# Swapping side chains on a nanobody against a LytTR-type protein

The target is a bacterial HTH LytTR-type domain-containing protein.

Target sequence: MSSKVLIISNANELVRVKPERIVYVESDGNYSTMVLHDKTEHVFTMNLAHCQQMMEDQLGKEAMTFIRIGKSLIVNRAYIFKINVNKQQLVMSNMEVNQAFTLQASKEALKQLKTLIESEKEGKL

Starting nanobody, numbered sequentially along the chain: QVQLQESGGGLVQAGGSLRLSCAASGSVISKGNVTWYRQAPGKQREWVATMDVLALTFYASSVEGRFTLSRDNAKNTVYLQMNSLKPEDTAVYYCNLLTRSGDYWGQGTQVTVSS

Co-folded model of the target and the binder:
């Protein structure tokens, strides 16, 4: 369990969230939607590049659990359950929470993610 | 521990180009996010560009289209190609490598763009 929290603040609002509750962030270019383990959502006015930078600034090396895939997604690697490249499908799940999230991503982005995960297993040998 | 060394800075006229290098000790450059920051005197450090562990690149709006990241894994080095340089690009440029095991910084390299 991490002791760090992510703080998203503006002139009118402050949101505090523990990183392990975040399943993914999806962006439409100007707005990002953070989706939590219980499927609640928080929308904020930040593009995905700034969102990733904010996570790195606040979380340090703990931010490395979050991986940007393609132009529109940041995913929490702890929730990655299944990658199907041919179906362009990424299934996010945490069995302790009993929630599943099915995401779409390009074949190329999913191939790269699959390779990264595979190389981490081999690098630990 | 991982050590980072920036190089390639210098004085250049507006419109010119420079290529910065960030070399890491050991074979670790591909195991984390490599980020360039810059800081001008009296200003806050500014994010410039990042290459993540999937080799995806993203850039601050002020440099997008002019700066390009690339990586040479054999040399354990990330490059920042800076084209169409402007006086406002003048700063000390810092390389950061963020991995699951550590957060590493170089010493910085000065870039000065004259008008």
């Amino acid at each position: 369990m991490s002791s760090k929290v992510l703080i998203i603040s503006n002139a009118n609002e402050l949101v505090r969230v523990k990183p392990e509750r975040i399943v993914y962030v999806e962006s439409d270019g100007n707005y990002s939607t953070m989706v939590l383990h219980d499927k609640t959502e928080h929308v904020f006015t930040m593009n995905l590049a700034h969102c990733q930078q904010m996570m790195e600034d606040q979380l340090g090396k703990e931010a490395m659990t979050f991986i940007r895939i393609g132009k529109s997604l940041i995913v929490n690697r702890a929730y990655i359950f299944k990658i199907n490249v041919n179906k362009q499908q990424l299934v996010m799940s945490n069995m302790e929470v009993n929630q599943a999230f099915t995401l779409q991503a390009s074949k190329e982005a999913l191939k790269q993610l699959k390779t990264l995960i595979e190389s981490e297993k081999e690098g630990k040998l | 521990q991982v050590q980072l060394q920036e190089s390639g800075g210098g004085l250049v006229q507006a419109g010119g180009s420079l290529r910065l290098s960030c070399a890491a000790s050991g074979s670790v450059i591909s195991k984390g996010n490599v980020t360039w920051y810059r800081q001008a005197p009296g200003k806050q450090r500014e994010w410039v560009a990042t290459m993540d562990v999937l080799a995806l690149t993203f850039y601050a709006s002020s440099v997008e289209g002019r700066f390009t990241l690339s990586r040479d894994n054999a040399k354990n080095t990330v490059y920042l190609q800076m084209n169409s340089l402007k006086p406002e690009d003048t700063a000390v440029y810092y390389c950061n490598l963020l991995t699951r095991s550590g957060d590493y910084w170089g010493q910085g390299t000065q870039v000065t763009v004259s008008s």

All structures and binding outcomes here are computed predictions, untested by experiment.

## Variant 1: K31R + L56A

The binder's Lys31, in CDR1, has no lasting contact with the target, while Leu56, in CDR2, rests against target Arg68, Ile69 and Gly70. Does K31R + L56A hurt binding?

No, it is predicted to be essentially neutral, and the starting design remains the parent, the best so far. Arg31 only grazes target Lys124, and Ala56 loses the leucine's contacts. That packing may be dispensable, unless the swaps offset each other.

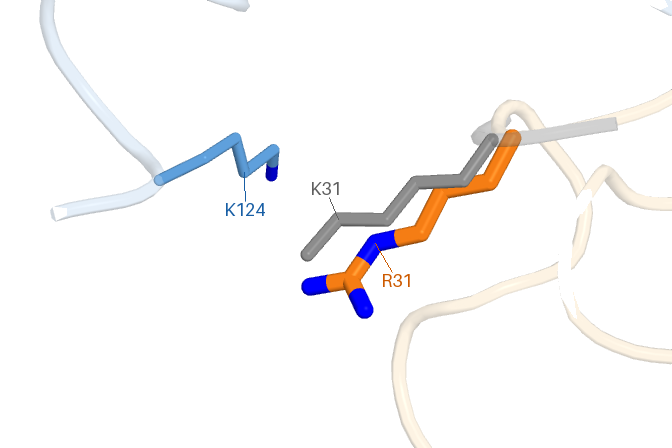
K31R near target Lys124, with the old side chain in gray, the new one in orange and the target residue in blue. Dashes in these pictures mark polar contacts in a single prediction; the text goes by what most predictions agree on, which may be fewer bonds.

## Variant 2: K31T + F58R

Binder Lys31 has no steady partner, whereas Phe58, in CDR2, lies against target Ala49, Gln52 and Arg68. What happens when the binder carries K31T + F58R?

Predicted binding improves, and this becomes the parent. Thr31 also lacks a partner, but Arg58 packs against target Ala49 and Gln52, hydrogen-bonds to Gln52 and forms a salt bridge with Glu56. A long, positive side chain probably suits this polar helix better than a ring does, though neither swap is tested alone.

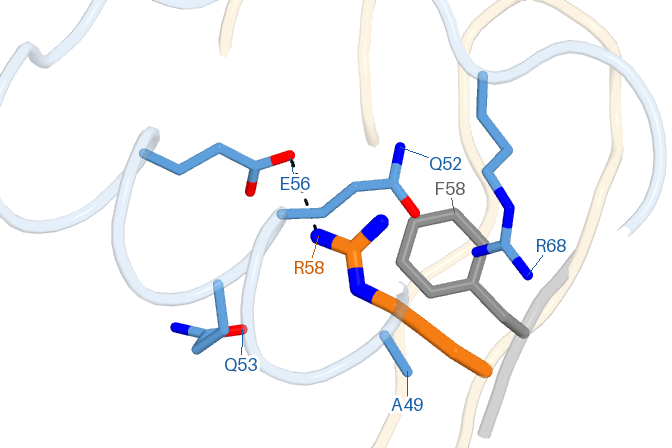
F58R among target Ala49, Gln52, Gln53, Glu56 and Arg68.

## Variant 3: L54S + R58Y

In the binder's CDR2, Leu54 nestles against target Ile67, Gln112 and Leu116, and Arg58 bonds to target Gln52 and Glu56. Would L54S + R58Y leave binding unaffected?

No, predicted binding drops sharply, so the parent stays. No reliable arrangement of the complex emerges, leaving the new contacts unknown. Serine offers little to a hydrophobic patch and tyrosine cannot keep a salt bridge, so either could be responsible.

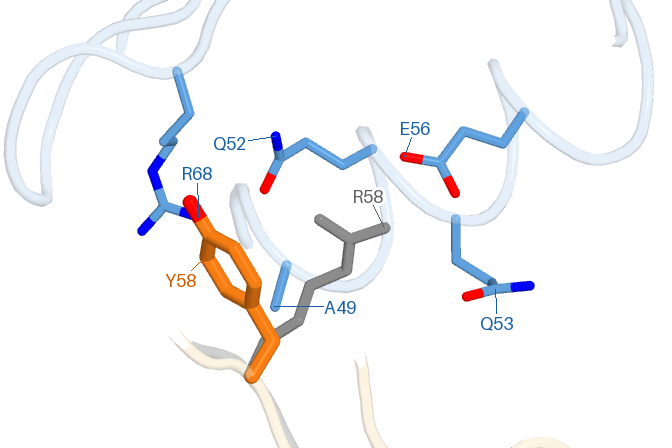
R58Y laid onto the parent's pose, near target Ala49, Gln52, Glu56 and Arg68.

## Variant 4: L98Q + R100Q

In the binder's CDR3, Leu98 touches target Glu56, Gly60, Lys61 and Met64. Binder Arg100 leans on target Met64 and forms a salt bridge with Glu120, close to the like charge of Arg77. Is L98Q + R100Q bad news?

Yes, modelled binding suffers badly, and the parent is kept. The variant cannot be placed on the target with confidence. Plausibly, the glutamines cost both hydrophobic packing and a charge pair.

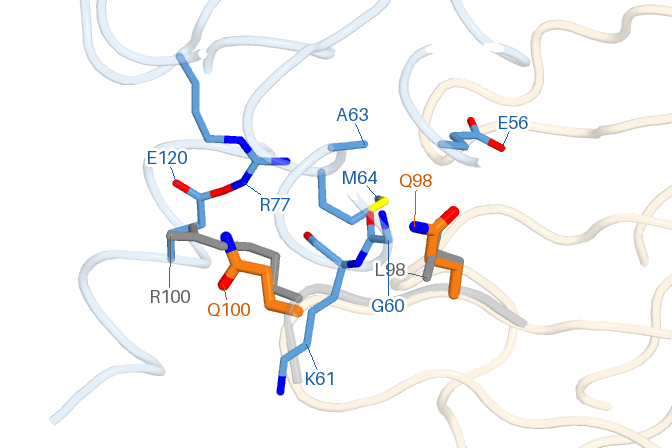
L98Q + R100Q superimposed on the parent's pose, with target Lys61, Met64, Arg77 and Glu120.

## Variant 5: R58Q + L98H

Binder Arg58 bonds to target Gln52 and Glu56, and binder Leu98 covers the patch around target Met64. Would R58Q + L98H be an upgrade?

No, it is a large predicted downgrade, and the parent stands. Without a trustworthy pose, only chemistry suggests why: glutamine lacks the charge to pair with target Glu56, and histidine is more polar and rigid than leucine.

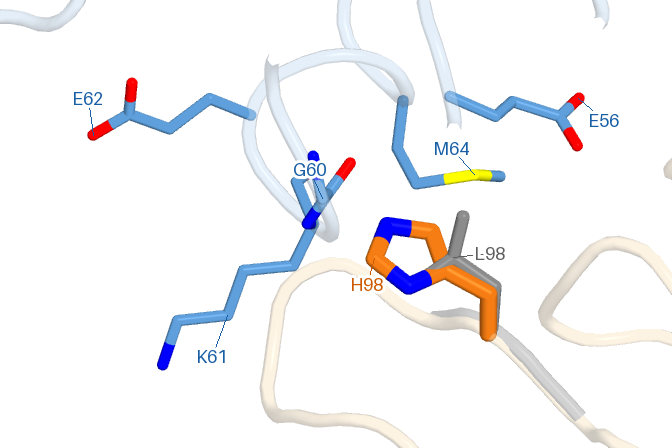
L98H laid onto the parent's pose, beside target Glu56, Gly60, Lys61 and Met64.

## Variant 6: L98I + R100N

Binder Leu98 and Arg100 both meet target Met64, and the arginine also pairs with target Glu120. Does L98I + R100N hurt binding?

Yes, computed binding suffers greatly, and neither swap is kept. How this variant would sit is uncertain. Isoleucine stays hydrophobic but branches nearer the backbone, while asparagine is short and neutral, so altered shape, lost charge or both may matter.

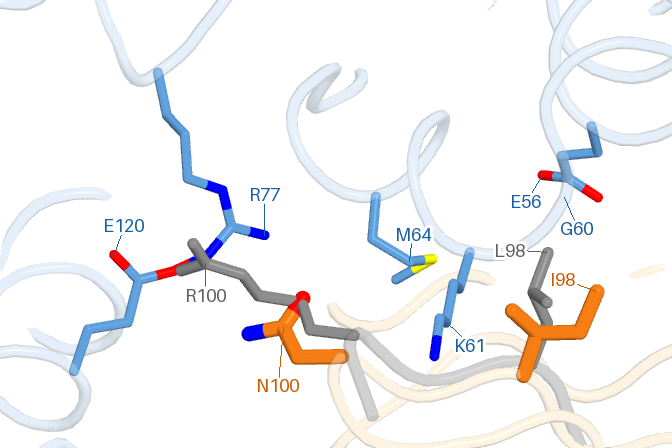
L98I + R100N set on the parent's pose, with target Lys61, Met64, Arg77 and Glu120.

## Variant 7: T99A + R100G

Binder Thr99 only brushes target Lys61 and Met64, while its neighbor Arg100 engages target Met64 and Glu120. What happens to binding with T99A + R100G?

It is predicted to deteriorate steeply, leaving the parent in place. No convincing complex forms in the model. Glycine removes the arginine's whole side chain and may loosen CDR3. Repeated losses cast suspicion on replacing Arg100, although each involves a second swap.

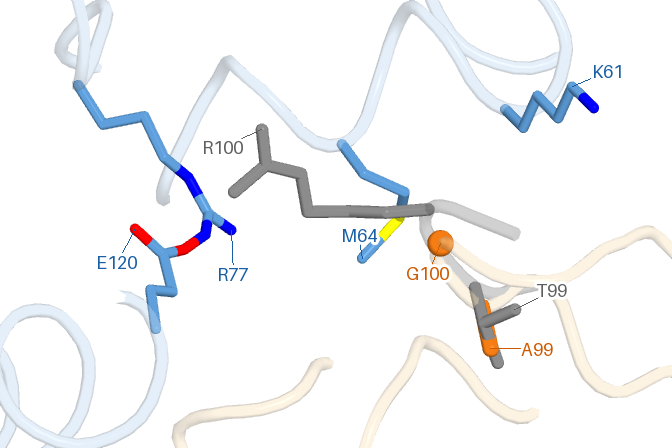
T99A + R100G laid onto the parent's pose, near target Lys61, Met64, Arg77 and Glu120.

## Variant 8: L98M

Binder Leu98 sits against target Glu56, Gly60, Lys61 and Met64. Is it true that L98M leaves binding unaffected?

No, predicted binding rises, and Met98 joins the parent. It keeps the contacts with target Gly60, Lys61 and Met64 but leaves Glu56. Methionine is hydrophobic, unbranched and flexible, which may let it follow this surface more comfortably.

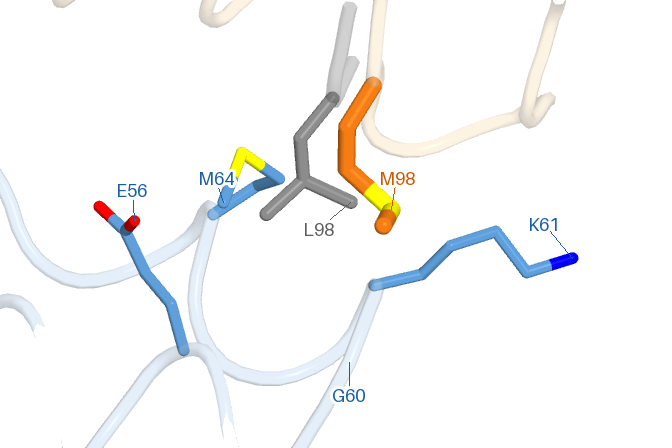
L98M beside target Glu56, Gly60, Lys61 and Met64.

## Variant 9: L56V

Binder Leu56 lies along target Arg68, Ile69 and Gly70. Is L56V bad news for binding?

Yes, predicted binding suffers, so the parent keeps leucine. Val56 reaches only target Arg68. Lost packing is an incomplete explanation, because alanine gives up more in variant 1 with no net cost. Valine's branching next to the backbone may instead sit awkwardly in this loop.

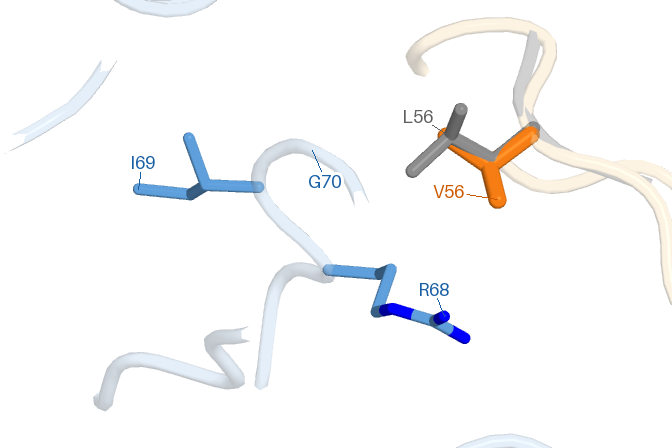
L56V alongside target Arg68, Ile69 and Gly70.

## Variant 10: D52A + M98F

Binder Asp52, in CDR2, hydrogen-bonds to target Gln52, and binder Met98 fits against target Gly60, Lys61 and Met64. Suppose D52A + M98F goes in: is that an upgrade?

No, it is a severe downgrade in the model, and the parent is unchanged. There is no dependable pose to inspect. Alanine cannot make the hydrogen bond, and a stiff phenyl ring may not fit where methionine does.

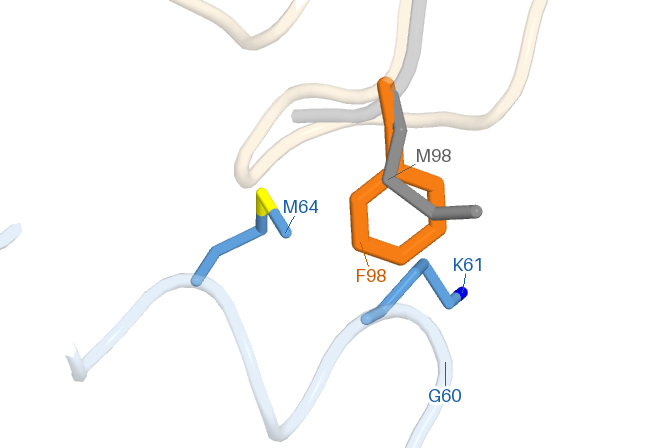
M98F superimposed on the parent's pose, with target Gly60, Lys61 and Met64.

## Variant 11: V53R + G102A

Binder Val53, in CDR2, rests on target Leu116, and binder Gly102, in CDR3, just skims target Lys61. Does V53R + G102A hurt binding?

No, the prediction is essentially neutral, and the parent stays. Arg53 packs against target Met64 and Leu116, hydrogen-bonds to the Met64 backbone and forms a salt bridge with Glu120, but approaches positive Arg77. Ala102 still skims target Lys61. Elsewhere, binder Thr50 gains a hydrogen bond to target Gln53, while binder Asp52 loses its bond to target Gln52. The gains and costs may cancel.

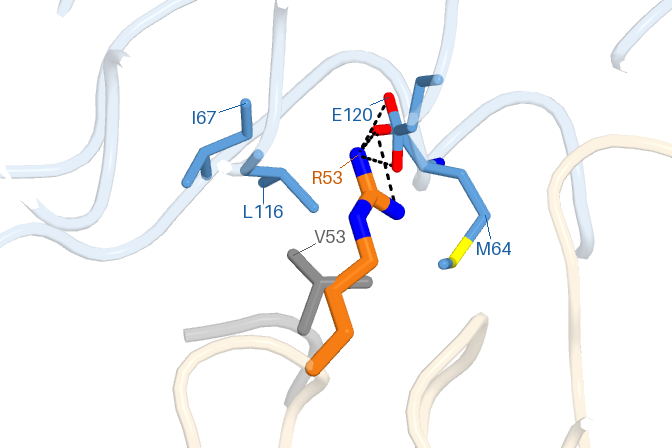
V53R among target Met64, Ile67, Leu116 and Glu120.

## Variant 12: S30G + L56G

Binder Ser30, in CDR1, makes no steady contact, while Leu56 touches target Arg68, Ile69 and Gly70. What happens when the binder carries S30G + L56G?

Predicted binding improves, and both swaps enter the parent. Gly30 lightly touches target Leu116, and Gly56 has no lasting partner, so contacts do not explain the gain. Glycine allows backbone shapes that other residues, particularly valine, resist, and may ease either loop into place.

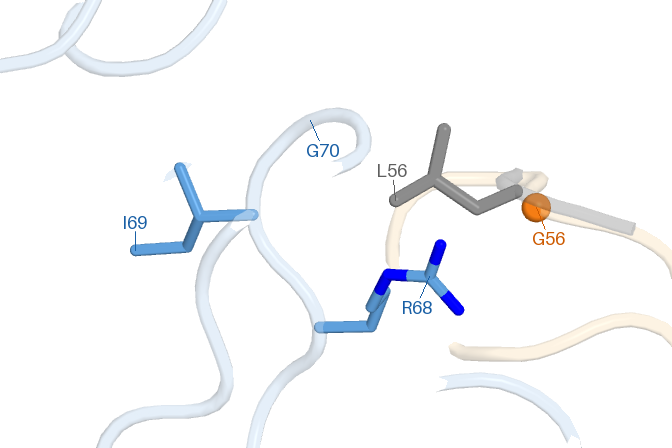
L56G alongside target Arg68, Ile69 and Gly70.

## Variant 13: V34T

Binder Val34, in CDR1, has no regular contact with the target. Would V34T leave binding unaffected?

Yes, computed binding is essentially unaffected, and the parent is retained. Thr34 also stays out of the interface, and its valine-like shape probably disturbs little.

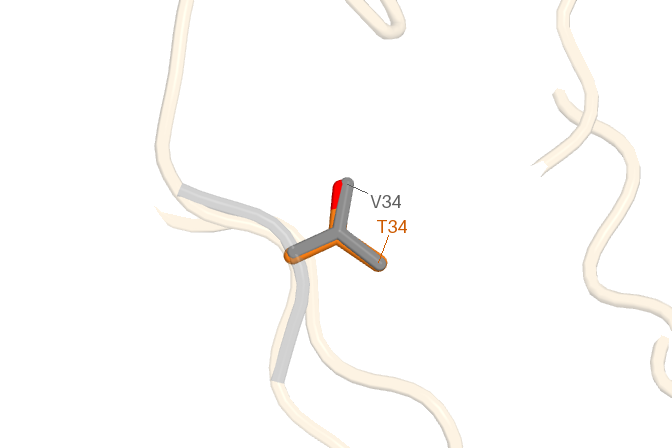
V34T, with no target residue close enough to draw.

## Variant 14: D52N

The binder's Asp52 hydrogen-bonds to the target's Gln52. Is D52N bad news?

Yes, predicted binding suffers heavily, and the parent keeps aspartate. Asn52 only grazes target Gln52 and Arg68, although binder Leu54 gains packing against target Leu113. The hydrogen bond also disappears in variant 11 without a net penalty, so the negative charge itself may matter, perhaps by complementing target Arg68.

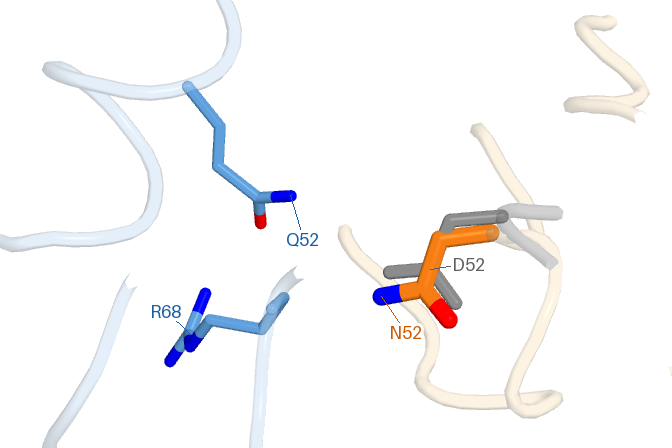
D52N near target Gln52 and Arg68.

## Variant 15: R100K

Binder Arg100 now packs against target Met64 and Arg77 and forms its salt bridge with Glu120. Would R100K be an upgrade?

No, it is a major predicted downgrade, and the parent holds. Lys100 still touches target Met64 and remains near positive Arg77, but the salt bridge is gone. Binder Asp52 also loses its hydrogen bond, while framework Trp47 gains one to target Gln53. Charge alone seems insufficient: arginine's longer reach and broad tip probably allow the pairing with target Glu120.

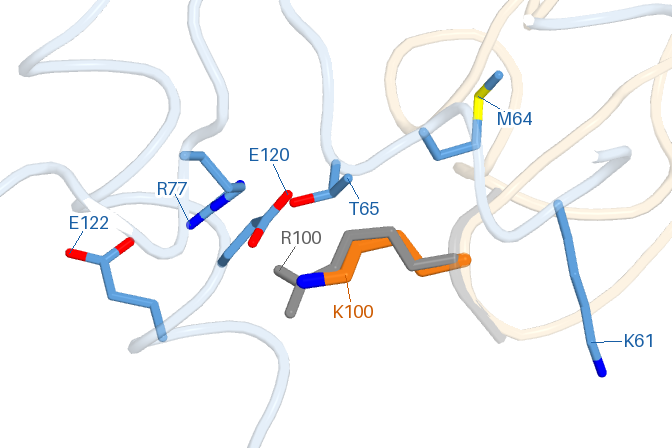
R100K with target residues including Met64, Arg77 and Glu120.

## Variant 16: D52P + S101N

Binder Asp52 bonds to target Gln52, while binder Ser101, in CDR3, scarcely reaches target Lys61. Does D52P + S101N hurt binding?

Yes, modelled binding suffers severely, and the parent stays. The variant's placement is unreliable. Proline removes the charge and hydrogen bond and constrains the backbone, making it the likelier cause given D52N, though Asn101 may contribute.

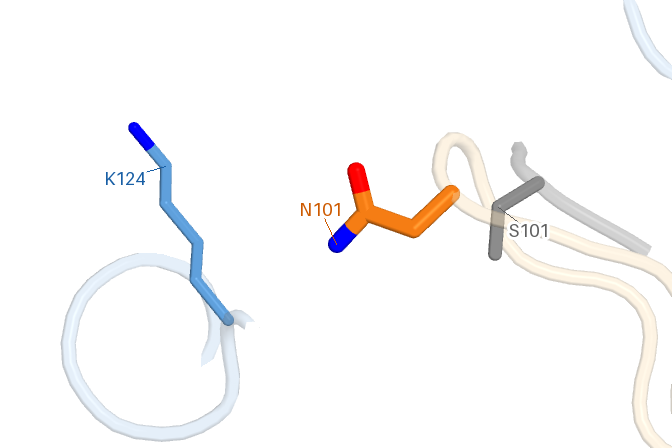
S101N shown with target Lys124.

## Variant 17: V34T + S101A

Binder Val34 lacks a steady partner, and Ser101 only brushes target Lys61. What happens to binding with V34T + S101A?

It is expected to stay level, so the parent is unchanged. Thr34 remains out of contact and Ala101 still brushes target Lys61, suggesting that the serine's hydroxyl adds little.

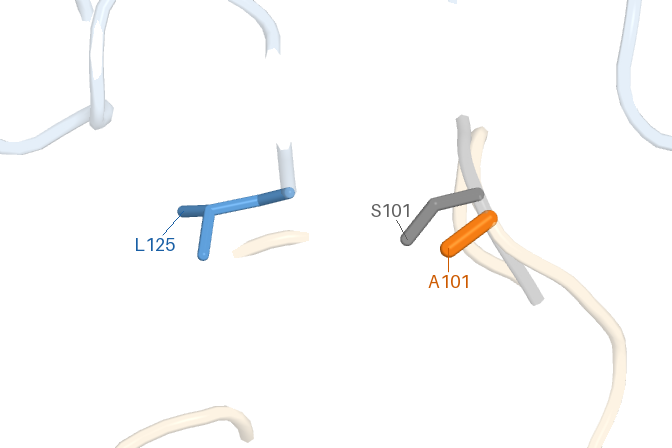
S101A shown with target Leu125.

## What this target wants from a binder

The best design is variant 12, carrying S30G + K31T + L56G + F58R + L98M. Its predicted binding is far better than the starting design's, with moderate confidence in the modelled interface.

Final sequence: QVQLQESGGGLVQAGGSLRLSCAASGSVIGTGNVTWYRQAPGKQREWVATMDVLAGTRYASSVEGRFTLSRDNAKNTVYLQMNSLKPEDTAVYYCNLMTRSGDYWGQGTQVTVSS

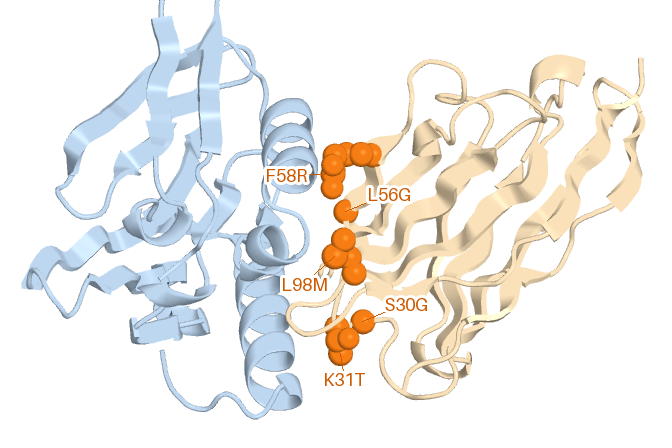
The final complex, with the target in pale blue, the binder in pale orange and side chains that differ from the start as orange spheres.

In the binder's CDR2, the predictions favor aspartate at 52, facing target Gln52, and arginine at 58, bonding to target Gln52, Gln53 and Glu56. Hydrophobic Val53 and Leu54 cover target Ile67 and Leu116, although position 53 appears to tolerate arginine. In CDR3, they favor flexible methionine at 98 against target Gly60, Lys61 and Met64, and arginine at 100 reaching target Glu120. Binder Asn33 and Trp47, never swapped, add contacts with target Glu56 and Met64, and with Gln53, respectively.

Glycines at binder positions 30 and 56 are favored as a pair, while 31, 34 and 102 seem tolerant, as does 101 toward alanine. The predictions argue against valine at 56 and, strongly, against the seemingly conservative D52N and R100K. Serine at 54, neutral residues at 58, and polar, aromatic or beta-branched residues at 98 also look risky, though that evidence comes only from paired swaps.